The target was a HIT domain-containing protein: MGTLGAGPEEEILSPVLGQAPTHFLVVPKAHISSVAGVDESNQATVGHIFTVIAKLCKELELDSYRVVSNIGDQAGQSVPHLHFHVLSGRDMTWPPG

The starting binder was a nanobody, numbered sequentially along its chain: EVQLQESGGGLVQAGGSLRLSCAASGRTDDIWISGWFRQAPGKEREFVAEILTGGGSTYYADSVKGRFTISRDNAKNTVYLQMNSLKPEDTAVYYCAAADVYSDRFNYWGQGTQVTVSS

This is the structural model for those sequences.
């Protein structure tokens, strides 16, 4: 495991580089508890995270992917630090959960 | 497949200090965040501190800010909790926890180490 080209405001964590299916995390270094904790004072951090996701997916040649962040116990969140799962490399079902 | 082992707990007087250690073994490659939780008898387990594996960013519960410091030695796969200015309210079993990238949960836990702060 390691961080993939992370900048000063985020961490990128992938268990398997260069192999599909792909699952990695993009995580702001600044603490925001979940999407429910986003407000005008920290929204720029979230915008930056989505820019990072877009750039990484382009570099990894991922044409289709799903971005997931869970909020609250019923959605499956138990880690109180905002993180985004990026999932790719297989057909994904709908509805998600 | 990941095992966490805490050490460093004990009995200490109020105002004193302790340093807890959490050694990780096994398949640690996918751990993105580690943390400390604590549980006093008859109470729910509560968050104490977290540290991101990559850049080492930290975050603390309000009740311990300025007194506790979480840190990580990547070469030893060990996370520490330096506890200063201890209060009787800090008495609890302290658990090390870690989360991998595959689930959205802290899915690895140590067995806990007792910290007792006498007045």
């Amino acid at each position: 495991m390691g961080t993939l080209g992370a900048g000063p405001e985020e961490e990128i964590l992938s268990p398997v580089l260069g192999q599909a299916p792909t699952h990695f995390l993009v995580v702001p270094k600044a603490h925001i508890s979940s999407v429910a904790g986003v407000d005008e004072s920290n929204q720029a951090t979230v915008g930056h995270i989505f820019t990072v996701i877009a750039k990484l997916c382009k570099e990894l040649e991922l044409d289709s992917y799903r971005v997931v962040s869970n909020i609250g116990d019923q959605a499956g969140q138990s880690v109180p630090h905002l993180h985004f799962h990026v999932l790719s490399g297989r057909d994904m079902t709908w509805p998600p959960g | 497949e990941v095992q966490l082992q805490e050490s460093g707990g004990g009995l200490v007087q109020a105002g004193g200090s302790l340093r807890l250690s959490c050694a990780a073994s096994g398949r640690t490659d996918d751990i993105w965040i580690s943390g400390w939780f604590r549980q006093a008898p008859g109470k729910e387990r509560e968050f104490v501190a977290e540290i991101l594996t990559g850049g080492g960013s930290t975050y603390y519960a309000d009740s311990v800010k300025g007194r506790f410091t979480i840190s990580r030695d990547n070469a030893k796969n060990t996370v520490y909790l330096q506890m200063n200015s201890l209060k009787p309210e800090d008495t609890a079993v302290y658990y090390c926890a870690a989360a991998d990238v595959y689930s959205d949960r802290f899915n690895y836990w140590g067995q806990g180490t007792q910290v007792t702060v006498s007045s």

All structures and outcomes here are model predictions, and none was checked by experiment.

The first candidate changed the binder's D to S at position 30, V to I at 101 and F to Y at 106, and the predicted call was better. In CDR3, the longer I101 still touched the target's P15 and L25 and lay against H23, replacing a backbone hydrogen bond there. S30 and Y106 kept their predecessors' contacts. Fuller nonpolar contact may have helped, though no substitution was isolated. This became the reference, the best design so far.

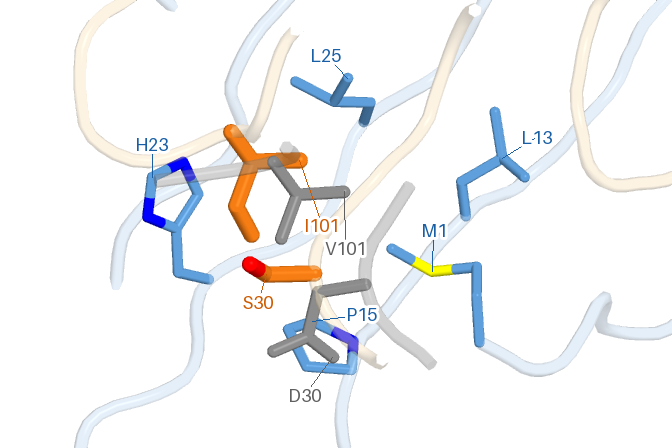
V to I at 101 and D to S at 30 near target P15, H23 and L25, with old side chains gray, new ones orange and target residues blue. Throughout, dashed lines are the polar contacts of just the one model drawn; the text counts only contacts that most of the models share.

The variant with S to K at position 57 and I to F at 101 was expected to bind far more weakly than the reference. F101 added the target's S14 to its contacts, while K57 in CDR2 stayed against target K29. A rigid ring may have fitted poorly, or the neighboring lysines may have repelled each other.

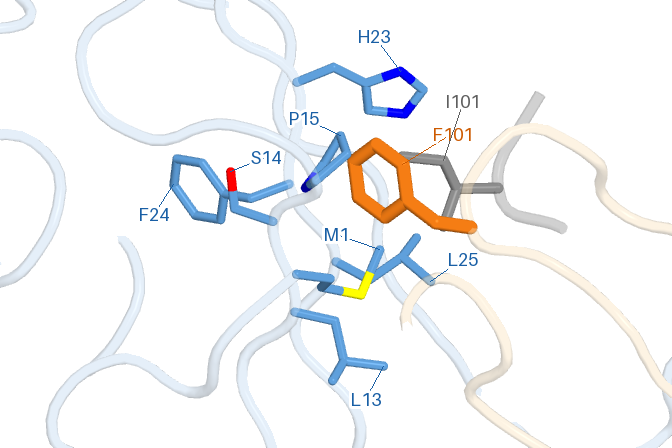
I to F at 101, with target S14, P15, H23 and L25.

The modelled effect of E to D at position 50 with Y to F at 59 was favorable. In CDR2, the shorter D50 kept the hydrogen bond to the target's H81. Without the hydroxyl, F59 touched H81 as well as H31, suggesting a closer fit around these histidines. This candidate became the reference.

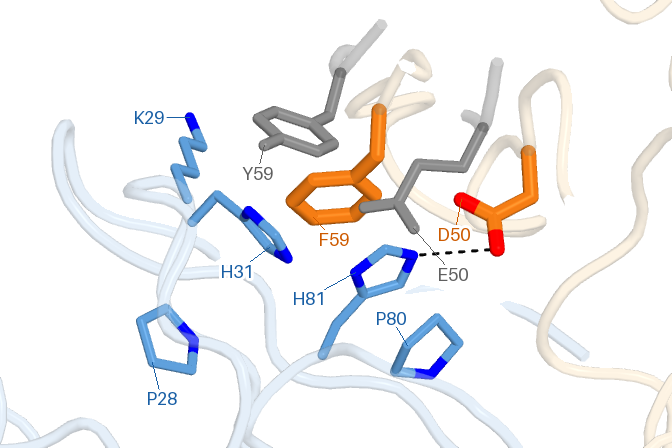
E to D at 50 and Y to F at 59, with target H31 and H81.

W to G at position 32, L to H at 52 and I to Q at 101 gave a much worse predicted binder. It could not be placed reliably on the target. The old side chains had covered a largely nonpolar surface, including target L13, L25, V27 and V79, so removing them or making them polar probably undermined the interface.

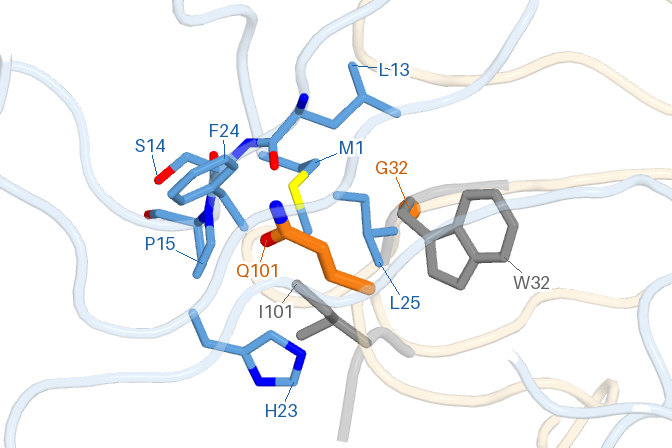
I to Q at 101 and W to G at 32, laid onto the earlier design's pose near target L13, H23 and L25.

For D to T at position 50 and Y to A at 102, the computed call was far worse. T50 lost the hydrogen bond to the target's H81, which both acidic residues had made. Y102 had only grazed the target, and A102 found Q19, so the missing carboxylate seemed the likelier cause.

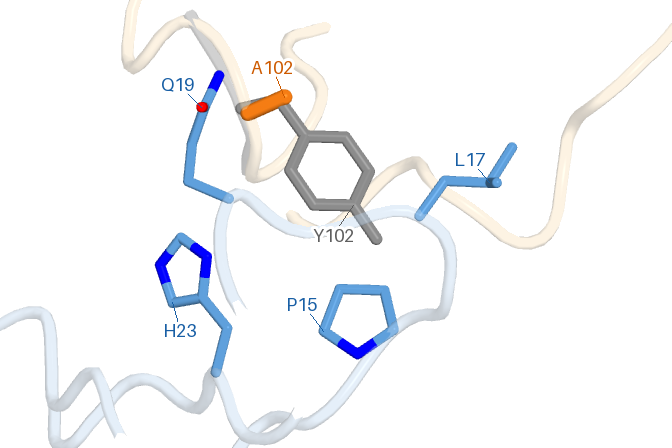
Y to A at 102, with target P15, Q19 and H23.

A candidate with D to E at position 50, F to Y at 59 and I to V at 101 was predicted to bind more weakly than the reference. These reversions kept the hydrogen bond from position 50, but Y59 lost the target's H81, and V101 traded M1 and F24 for P15.

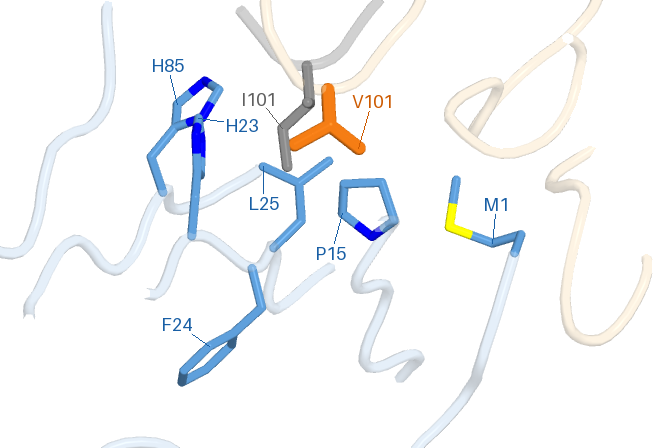
I to V at 101, with target M1, P15, F24 and L25.

The predicted effect of F to Y at position 59 with I to A at 101 was strongly detrimental. Y59 again lost the target's H81, while A101 touched only P15 and L25, giving up M1, H23 and F24. A methyl group was probably too small to fill this site.

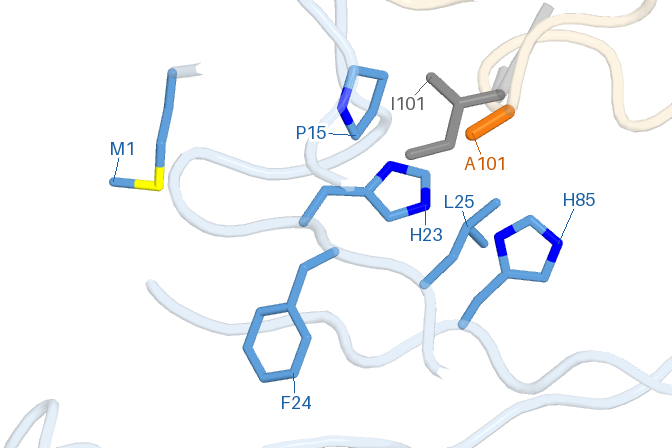
I to A at 101, with target P15, H23, F24 and L25.

W to F at position 32 and I to T at 33 made a better binder in the model. In CDR1, F32 released the target's L13 but kept M1, L25, V79 and H83, and T33 still touched V79. The binder's Y60 gained a backbone hydrogen bond to target H31, so the smaller residues may have let the nanobody settle differently. This became the reference.

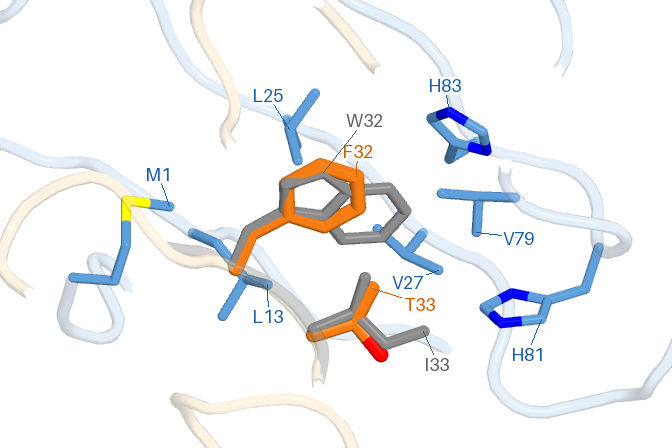
W to F at 32 and I to T at 33, with target L13, L25, V79 and H83.

With F to K at position 32, S to T at 57 and Y to W at 106, the predicted call was far worse. T57 and W106 preserved the old contacts, but K32 retained only the target's L25. A charged, flexible chain was probably a poor replacement for a ring on this greasy patch.

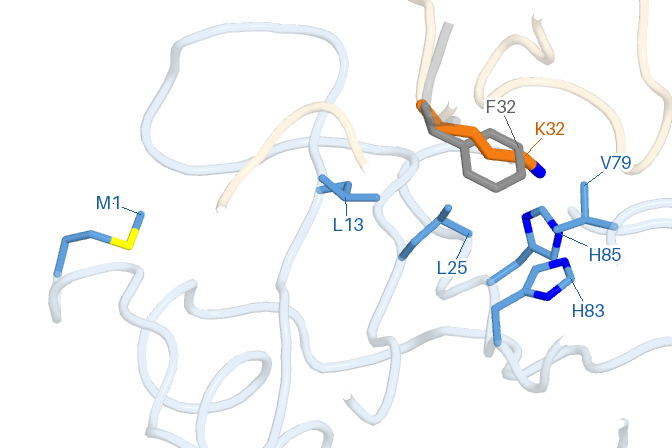
F to K at 32, with target M1, L25, V79 and H83.

The variant carrying S to T at position 30 and G to V at 54 was expected to bind less well than the reference. Position 30 stayed peripheral. V54 reached the target's L13, but binder residues 55 to 57 lost their backbone hydrogen bonds to target E11. Glycine permits backbone angles that valine resists, so the loop may have been distorted.

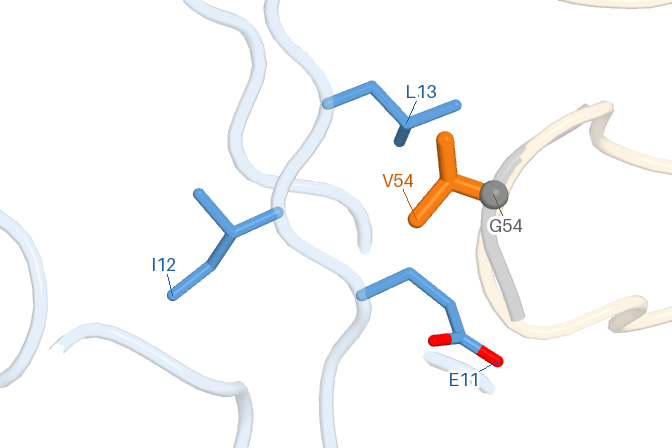
G to V at 54, with target E11 and L13.

The computed effect of S to T at position 57 with I to V at 101 was unfavorable. T57 kept its bonds to the target's E11 and added K29, which the binder's F59 lost. V101 no longer reached target F24, again suggesting that isoleucine's extra carbon was useful.

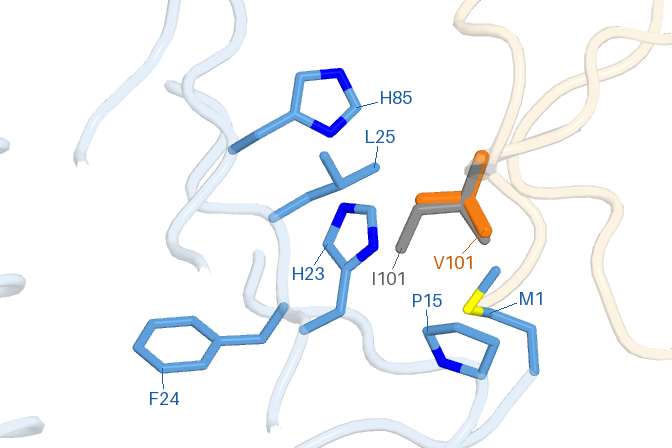
I to V at 101, with target H23, F24 and L25.

F to N at position 32, T to A at 33 and Y to A at 106 yielded a much worse predicted binder. No dependable binding arrangement emerged. All three original residues had touched the target's V79, and losing both rings probably left too little nonpolar surface around it.

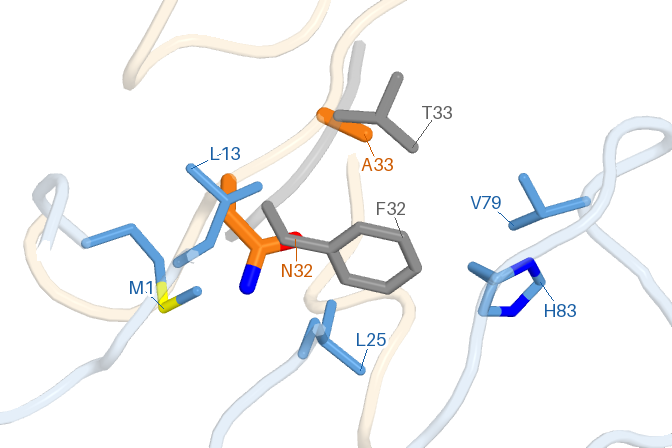
F to N at 32 and T to A at 33, laid onto the earlier design's pose near target L25, V79 and H83.

For G to S at position 55, G to P at 56 and I to L at 101, the modelled call was far worse. S55 hydrogen-bonded to the target's E11, but P56, lacking a backbone NH, could not keep glycine's bond. L101, branched differently from isoleucine, lost target M1 and F24 while gaining G18. Either disturbance could have contributed.

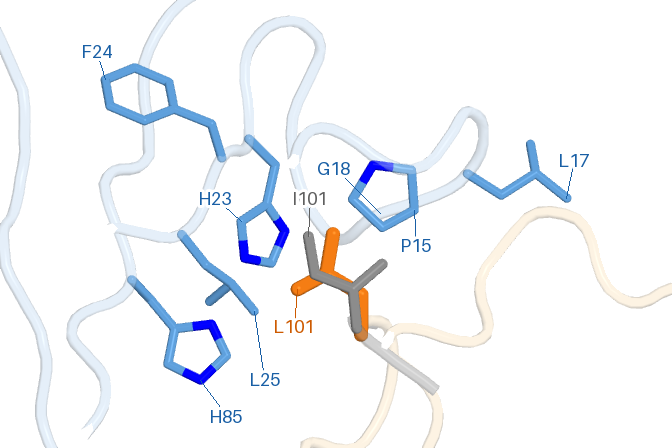
I to L at 101, with target P15, G18, F24 and L25.

The candidate with T to L at position 28 and G to R at 54 was predicted to bind more weakly than the reference. L28 made no consistent contact. R54 reached the target's M1, G2 and T3, but the binder's G55 and G56 lost their backbone bonds to E11. As with valine, new contacts apparently did not repay that loss.

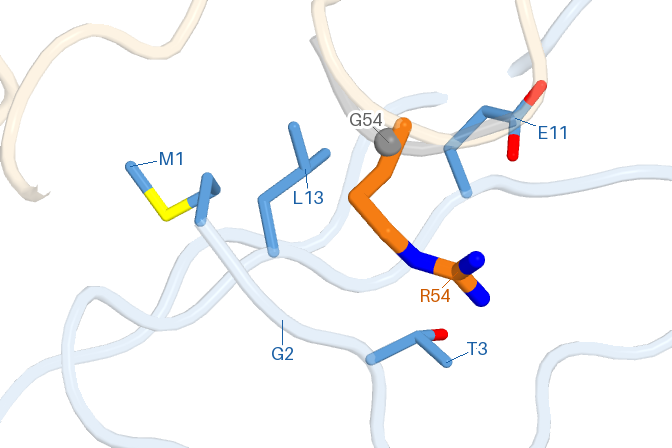
G to R at 54, with target M1, G2, T3 and E11.

The modelled effect of F to L at position 32 with G to E at 56 was highly detrimental. L32 lost the target's M1. E56 formed a salt bridge with target K29, but it sat close to E11, plausibly replacing a hydrogen bond with repulsion between like charges.

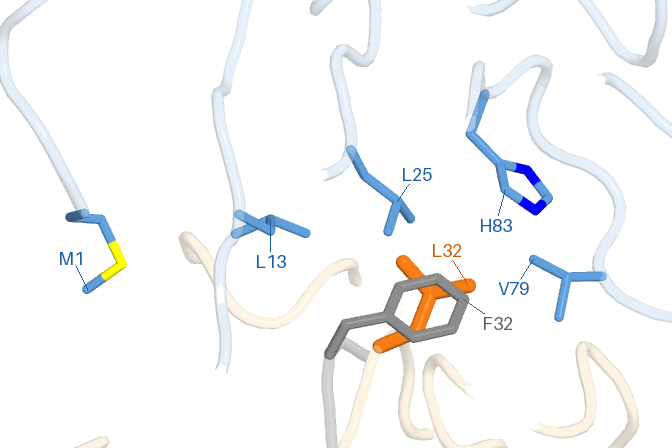
F to L at 32, with target M1, L25, V79 and H83.

I to F at position 31, G to N at 56 and F to I at 59 produced a far worse predicted binder. Position 31 remained marginal, and N56 still bonded to the target's E11. I59 traded target K29 for P80, while the binder's D50 fitted less closely against H81. Losing the flat ring may have mattered, though the contacts did not clearly explain so large a drop.

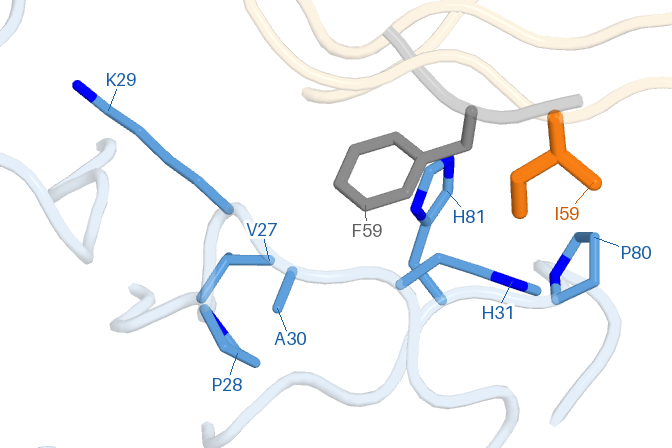
F to I at 59, with target K29, H31, P80 and H81.

With F to A at position 59 and Y to V at 102, the predicted call was far worse. A59 touched the target's H31 and P80 but lost K29 and H81. V102 kept target P15 and added Q19, which pointed to the missing ring at 59 as the likelier problem.

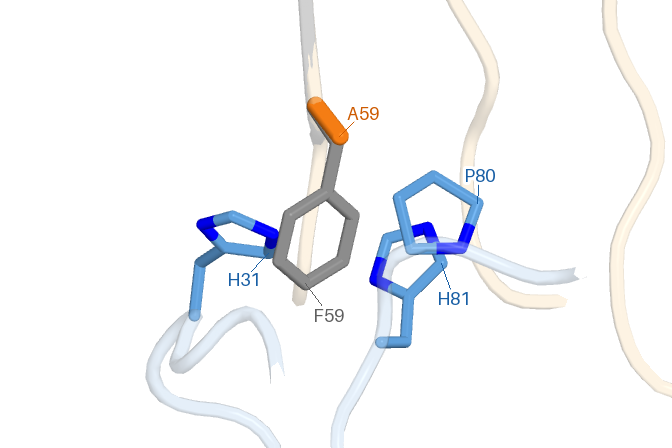
F to A at 59, with the old binder laid onto the new pose near target H31, P80 and H81.

The best design overall was the reference established by the substitutions at 32 and 33. It carried S30, F32, T33, D50, F59, I101 and Y106, had a confidently modelled interface, and was predicted to bind far better than the starting nanobody.

Its sequence was: EVQLQESGGGLVQAGGSLRLSCAASGRTDSIFTSGWFRQAPGKEREFVADILTGGGSTFYADSVKGRFTISRDNAKNTVYLQMNSLKPEDTAVYYCAAADIYSDRYNYWGQGTQVTVSS

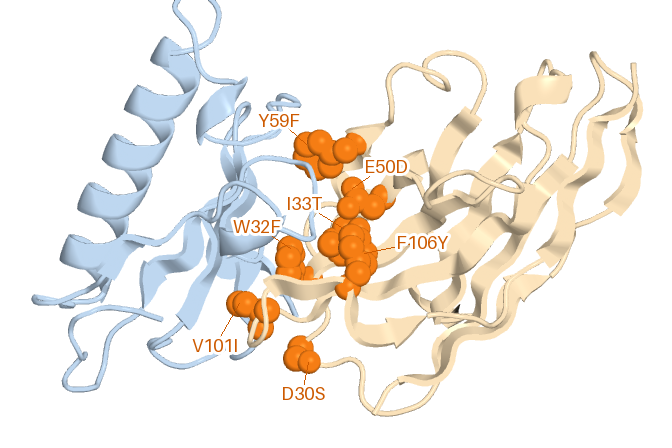
The whole final complex, with the target pale blue, the binder pale orange and side chains that differ from the start as orange spheres.

The predictions favored well-fitted nonpolar side chains at the center: phenylalanine at binder position 32 against the target's L25, V79 and H83, and isoleucine at 101 against P15, H23, F24 and L25. Binder L52 covered target L13 and V27, while T33 and Y106 flanked V79. Around target H81, they favored a short acid at 50 and phenylalanine at 59. Glycines at 54 to 56, followed by S57, suited backbone hydrogen bonding to target E11. The binder's D104, never varied, hydrogen-bonded to target N70, H83 and H85.

Since substitutions always came in groups, these preferences remained inferences. The predictions argued against small, polar or charged residues at 32, departures from isoleucine at 101, loss of the acid at 50 or the ring at 59, and bulk, proline or negative charge in the glycine turn beside the target's E11.